The target was an SRPBCC family protein from Intrasporangiaceae, possibly a single domain of it. The site lay mostly on its strands and their connecting loops, with a helix at one edge, and mixed hydrophobic side chains with several arginines. All structures and binding outcomes described here were computed, and none was measured.

Target sequence: MKPTLEEQIEIAATPERVWSILADPAAMVRHSPMVMAAYVRSRPVGLGTRAYNLNRKGLLVWPMRTKVIEYDEPRRYAFVAKDNKSVWSFTLEPIEIGTRVTQRRETPTGVSEMSAKFGTLFPGGHDGLEVDLNTGMRSTLESIKREAEGRAA

Starting minibinder: EEEVEANEDSGNAALVEVADRALRELAESDDDVDEISVSVVETPTSVTTTITFEGDGKKVKLKVTLKKKKQ

Structure prediction before any mutation:
């Protein structure tokens, strides 16, 4: 399993517009193919904000607890998934046509307790999960792009 | 305590509704979730995942049964 996964997309919208769409744990419900539901414990969203997800892929259903660890509007949004210690981040760079968004997932060394518990929930092995995560990250960025470039109500 | 059953190849609509209610029930507490327990029971025809969120006297339980594809 790779320690870092990264996807990038260019969006014809301002960094501020893109930020308003993606810098909220609840936004992943409408953008990520794996996030079924999310609950954000406090608002406004900022550094230290905690949230809960329920995720699914195929027969696998799993919970996730997250905490925002970077919130530098409109440039950088990052959170840690407490249960597996992965760090997810979005970096927004202004470019001539709008915004370049880079999404990364970084998995630190060591295995979290949730990863051990999920050993019985992830039949099919690490390679299948890595492919699914990459596809999900790309799909997430494409969904954000559609909303940012469309006319979201 | 929420329960839902769906087919493996179905969309998430029914699951989302139940999951959303379960997570919103957590919102009735001011306290953070201290512990998550996950239990998985697999049979030849299904996988049932039971998730319990627990924090400061509040307990929210969600049970999801996904039926395996047959053919």

The binder had one helix and four strands. Its helix lay across target Met36, Tyr39, Tyr52 and Leu54, and its strands covered target Leu59 and Pro63. The loops before and after the helix reached target Arg56 and Arg41, respectively. Every substitution was made in the binder, on the running best, which was initially the starting design.

The first mutant, p.Val38Leu, changed a second-strand valine that rested on target Pro63. It was predicted to associate about as readily as the running best and was not kept. The leucine reached target Met114 and Phe118 instead, apparently trading one hydrophobic contact for another.

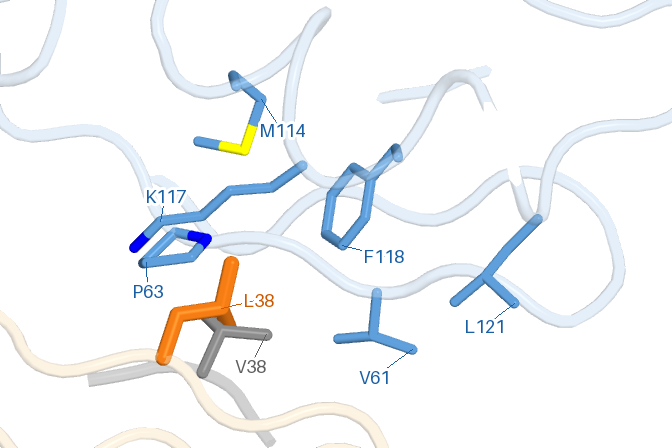
Close-up of p.Val38Leu near target Pro63, Met114 and Phe118, with the old side chain gray, the new one orange and target residues blue. Dashes in these pictures mark polar contacts in a single prediction; the text goes by what most predictions agree on, which may be fewer bonds.

The next mutant combined p.Asn12His, p.Ala27Lys and p.Ile51Thr. Loop residue Asn12 had touched target Met36 and hydrogen-bonded to Arg56, helical Ala27 had met target Tyr39, and third-strand Ile51 had met target Pro63. Predicted affinity turned out far lower. Lys27 and Thr51 retained their partners, but His12 only grazed target Arg56. The lost hydrogen bond was a plausible cause, though not an isolated one.

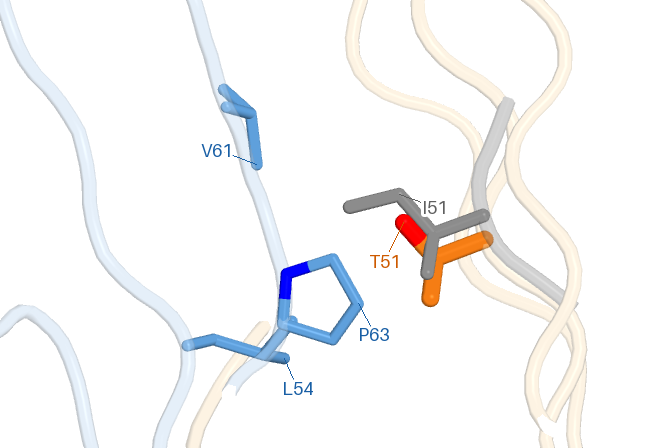
Close-up of p.Ile51Thr with target Leu54, Val61 and Pro63.

In p.Glu8Asp, p.Leu66Glu and p.Lys68Asn, all three original residues had touched target Leu59. Glu8 also bonded to target Arg56 through its backbone, and fourth-strand Leu66 lay against that arginine. The mutant was greatly impaired in modelled binding and had no reliable placement. Shorter or more polar side chains may have left target Leu59 poorly covered.

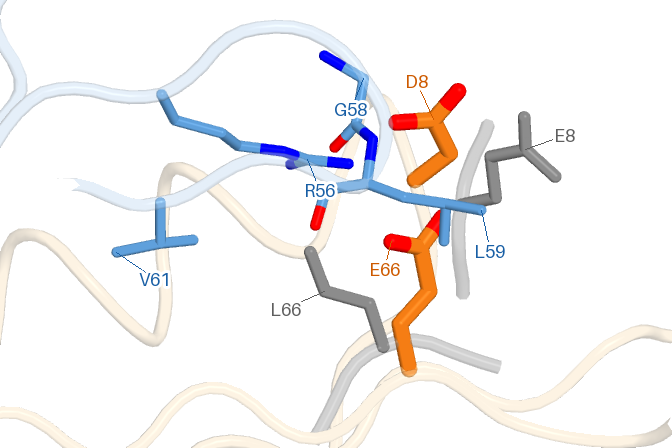
Close-up of p.Leu66Glu and p.Glu8Asp near target Arg56 and Leu59, with the mutant laid onto the earlier pose.

The substitution p.Ile51Phe put an aromatic ring where isoleucine had contacted target Pro63. The model indicated severely impaired binding. No dependable pose emerged, so contacts could not explain the loss, although the ring may have been too bulky for this strand position.

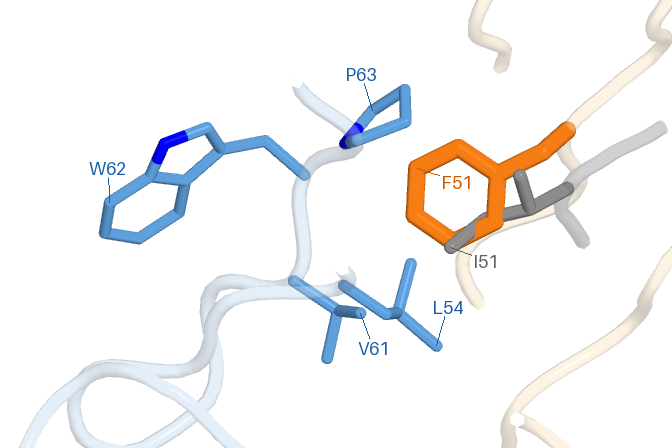
Close-up of p.Ile51Phe with target Leu54, Val61, Trp62 and Pro63.

Another mutant carried p.Glu8Ala, p.Asn12Glu and p.Thr49Val. Glu8 and Asn12 had both hydrogen-bonded to target Arg56, while third-strand Thr49 had only brushed target Val61. Versus the running best, it was predicted to bind far worse, and its placement was uncertain. Offering the arginine a glutamate at position 12 was not enough, though the responsible substitution remained unknown.

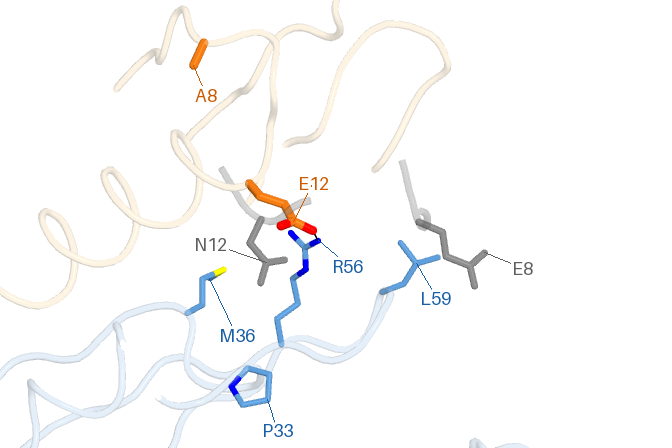
Close-up of p.Asn12Glu and p.Glu8Ala near target Met36, Arg56 and Leu59.

Next came p.Asp31Arg, p.Asp32Glu and p.Ile36Val. In the loop after the helix, Asp31 had made a backbone hydrogen bond to target Arg41, and Asp32 a salt bridge to target Arg50 and a hydrogen bond to Tyr52. Second-strand Ile36 had lain on target Pro63 and Arg65. The mutant was expected to associate about as readily as the running best and was set aside. Of these contacts, only the hydrogen bond to Tyr52 disappeared. Charge reversal at position 31 was probably tolerated because its bond used the backbone.

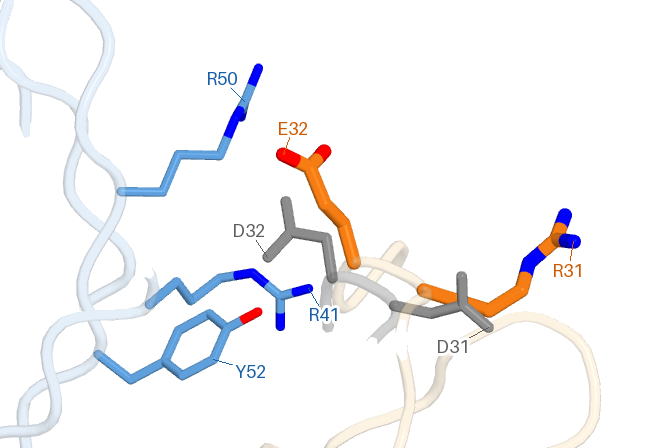
Close-up of p.Asp32Glu and p.Asp31Arg with target Arg41, Arg50 and Tyr52.

The combination p.Glu8Tyr, p.Leu26Met and p.Asp32Trp replaced the acidic residues beside target Arg56 and Arg50, along with a helical leucine resting on target Tyr52. Computed affinity came out lower. Met26 touched target Tyr52 and Pro63, but neither new aromatic residue found a stable partner. The binder shifted and Asn12 lost its contacts, suggesting that the loops had helped hold it in position.

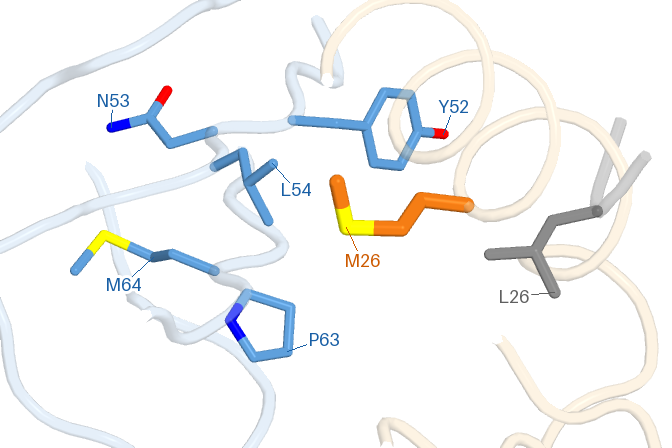
Close-up of p.Leu26Met near target Tyr52 and Pro63, with the old binder laid onto the new pose.

With p.Gly11Arg, p.Leu15Gln and p.Ala19Thr, the changes fell around the start of the helix. Gly11 had skimmed target Arg56, Leu15 had covered target Met36 and Arg56, and Ala19 had faced target Leu54. Predicted binding was impaired. The pose moved, Gln15 met target Val61 instead, and Glu8 lost its contacts. Thr19 stayed on target Leu54, while Arg11 hardly reached target Leu59. Losing the hydrophobic leucine may have loosened this end.

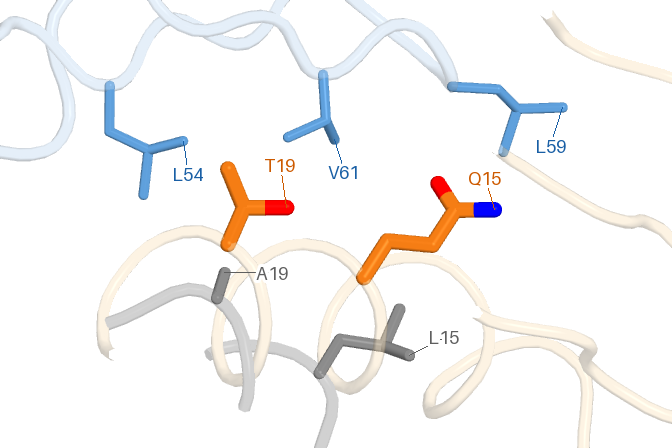
Close-up of p.Ala19Thr and p.Leu15Gln with target Leu54, Leu59 and Val61, the old binder laid onto the new pose.

The substitution p.Ile36Leu altered the branching of the side chain on target Pro63 and Arg65. Modelled binding was essentially unaltered, and isoleucine stayed. Leucine kept both partners, which probably offset or outweighed the loss of a backbone hydrogen bond from binder Asp34 to target Arg65.

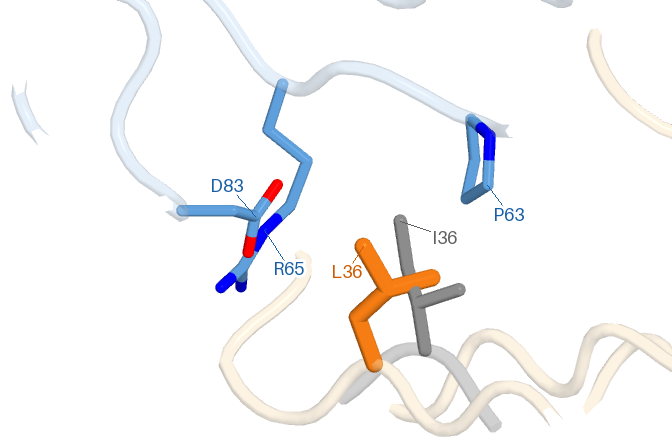
Close-up of p.Ile36Leu with target Pro63, Arg65 and Asp83.

In p.Asp30Asn, a loop residue whose backbone bonded to target Arg41 lost its charge. The mutant was predicted to bind about equally well and was not adopted. The bond persisted, as would be expected for a main-chain interaction.

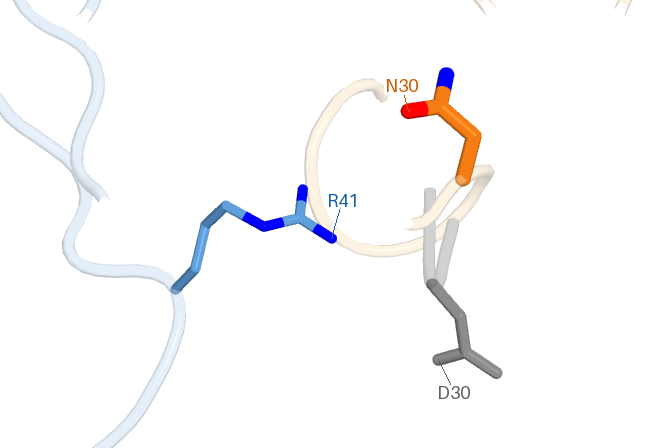
Close-up of p.Asp30Asn with target Arg41.

A further mutant joined p.Leu23Tyr, p.Ser29Ala and p.Ile36Arg. Helical Leu23 had nestled among target Ala37, Ala38, Tyr39 and Leu54, Ser29 had grazed target Arg41, and Ile36 had covered target Pro63 and Arg65. It was computed to associate about as readily as the running best, which stood. Tyr23 hydrogen-bonded to the backbone of target Asn53, the Ala29 backbone bonded to target Arg41, and Arg36 formed a salt bridge with target Asp83. Lost backbone bonds from binder Asp31 and Val33 may have cancelled these gains.

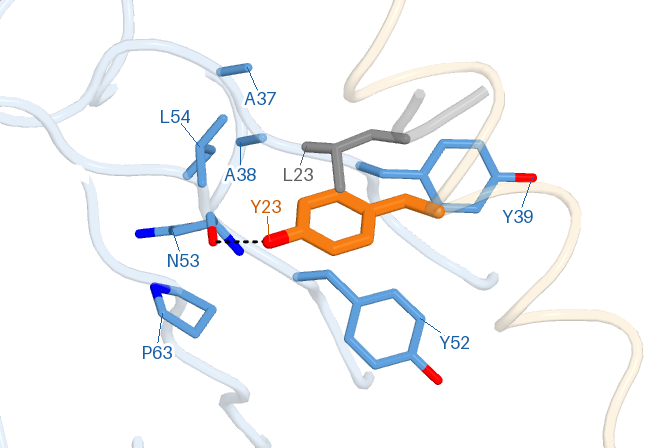
Close-up of p.Leu23Tyr near target Tyr39, Tyr52, Asn53 and Leu54.

On its own, p.Asn12Leu replaced the amide that touched target Met36 and hydrogen-bonded to Arg56. Predicted affinity was lower. Leucine lay against the arginine but could not make the side-chain bond, and binder Leu15 also lost touch with it. This suggested that position 12 needed a well-placed polar group.

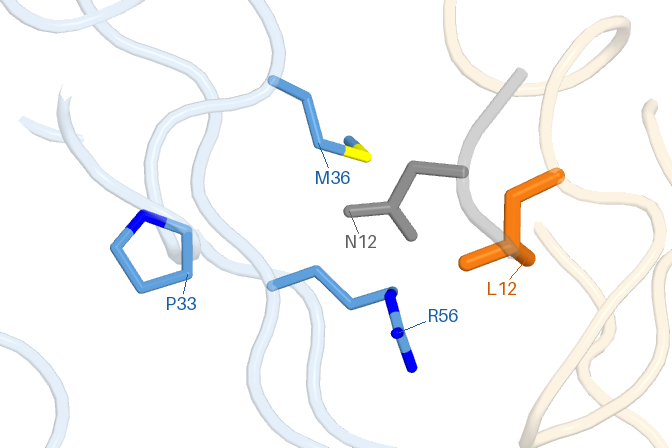
Close-up of p.Asn12Leu with target Pro33, Met36 and Arg56.

The substitution p.Leu26Ala trimmed the helical side chain that rested on target Tyr52. Modelled binding improved, and this mutant became the running best. Alanine scarcely touched the tyrosine, but binder Ala27 and Asp32 now packed against it, and the Ala27 backbone bonded to target Arg41. Removing bulk seemingly let the helix end and its loop settle closer, although binder Ala19 eased away from target Leu54.

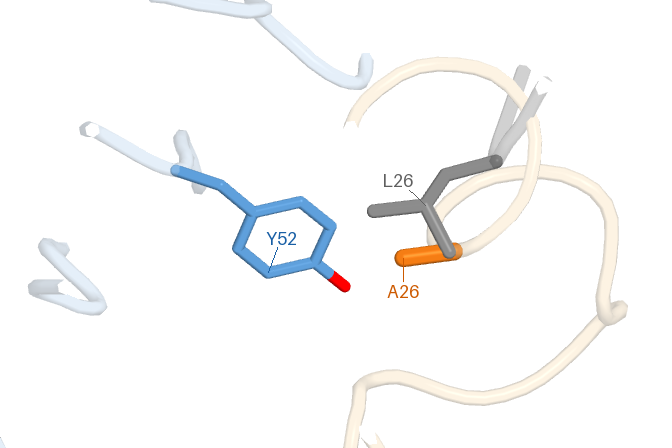
Close-up of p.Leu26Ala with target Tyr52.

On this background, p.Asp32Glu lengthened a residue that bonded to target Tyr52 and formed salt bridges with Arg50 and Lys82. The prediction showed little change in binding, and aspartate was retained. Glutamate lost the hydrogen bond but preserved both salt bridges, implying that charge mattered more than length.

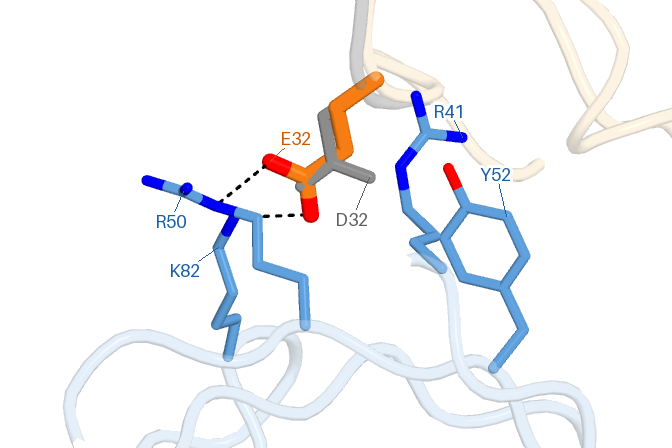
Close-up of p.Asp32Glu with target Arg41, Arg50, Tyr52 and Lys82.

The substitution p.Ala19Leu enlarged a helical residue that now only brushed target Met36, Ala37 and Leu54. Versus the running best, it was predicted to bind far worse. Leucine did contact target Leu54, but the backbone bonds from binder Gly11 to target Arg56 and from binder Asp30 to target Arg41 vanished. The extra bulk probably propped the helix away from the surface.

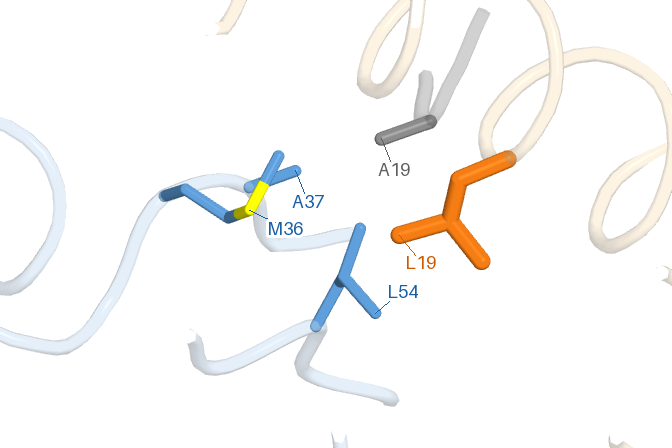
Close-up of p.Ala19Leu with target Met36, Ala37 and Leu54.

In p.Asp20Met, p.Leu62Met and p.Leu66Tyr, helical Asp20 had grazed target Ala37 and Ala38. On the fourth strand, Leu62 had met target Leu54, and Leu66 target Arg56 and Leu59. The mutant was expected to associate far less readily. Met20 packed on target Ala37, Ala38 and Tyr39, Met62 kept its partner, and Tyr66 hydrogen-bonded to target Arg56. However, binder Ser10 and Gly11 lost their backbone bonds to that arginine, so the tyrosine may have displaced the loop.

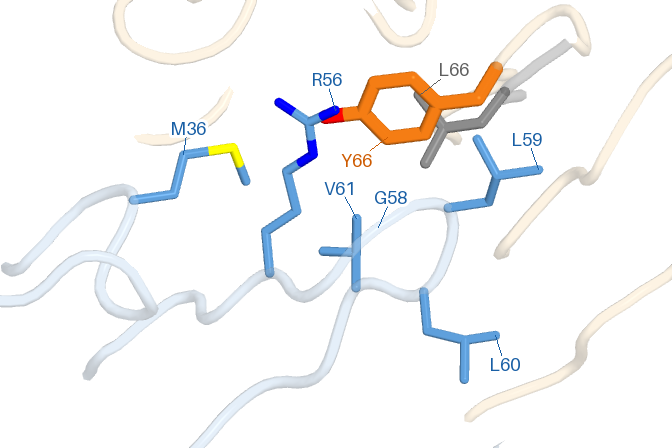
Close-up of p.Leu66Tyr near target Arg56, Leu59 and Val61.

The substitution p.Asp20Asn neutralised the same residue beside target Ala37 and Ala38. Computed affinity was about unchanged, and the running best stood. Asparagine remained just as peripheral, so the charge seemed to contribute little.

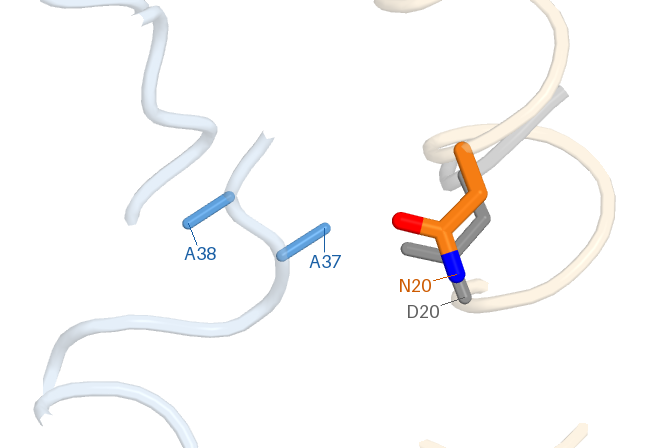
Close-up of p.Asp20Asn with target Ala37 and Ala38.

Another mutant combined p.Asn7Asp, p.Ile36Thr and p.Thr49Gln. First-strand Asn7 had skimmed target Arg56, Ile36 had lain on target Pro63 and Arg65 with a backbone bond to Lys117, and Thr49 had touched target Val61. Predicted binding improved, and all three were carried forward. Asp7 remained marginal, while Thr36 kept its packing and hydrogen-bonded to target Asp83. Gln49 bonded to the backbone of target Leu59 and Val61, and binder Ile51 gained contact with target Leu54 and Val61. The new hydrogen bonds offered a likely explanation, but no substitution was tested alone.

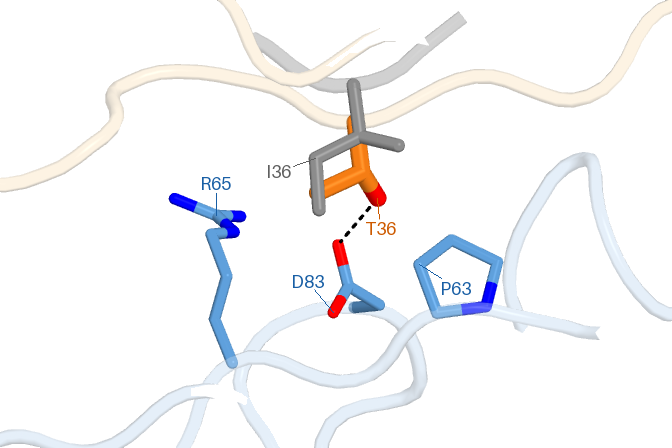
Close-up of p.Ile36Thr with target Pro63, Arg65 and Asp83.

That mutant was the best design overall, carrying p.Asn7Asp, p.Leu26Ala, p.Ile36Thr and p.Thr49Gln. It was predicted to bind far better than the starting design, with a confidently modelled interface.

Final sequence: EEEVEADEDSGNAALVEVADRALREAAESDDDVDETSVSVVETPTSVTQTITFEGDGKKVKLKVTLKKKKQ

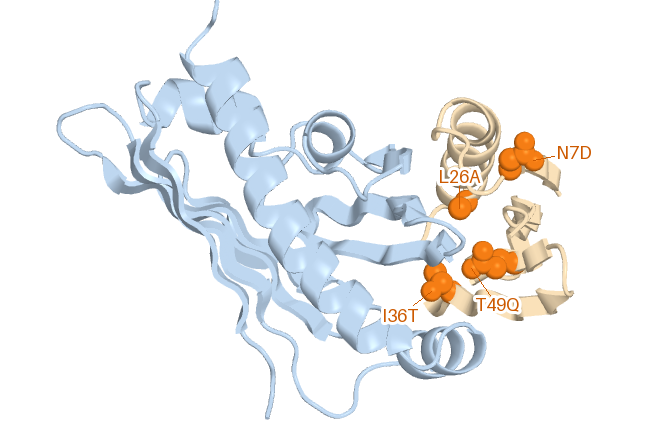
The final complex, with the target pale blue, the binder pale orange and side chains that differ from the start as orange spheres.

The predictions favored a binder held at both ends of its helix. At one end, Asn12 and the loop backbone at positions 8, 10 and 11 engaged target Arg56. At the other, the backbone of positions 27 and 29 to 31 engaged target Arg41, with either acidic residue at position 32 near target Arg50 and Lys82. Between them, the favored helix had hydrophobic Leu15 on target Met36, a large residue at position 23 against target Tyr39 and Leu54, and small alanines at positions 19 and 26.

On the strands, the predictions favored keeping Ile51 over target Pro63 and Leu66 on target Leu59. Gln49 and Thr36, favored as part of one combination, supplied polar partners for the target's exposed backbone and Asp83. The changes to avoid were added bulk at positions 19 and 51, replacement of Asn12 and, less certainly, disturbance of the residues around target Leu59. Extra side-chain contacts did not improve predicted binding when they came at the cost of the loops' backbone hydrogen bonds.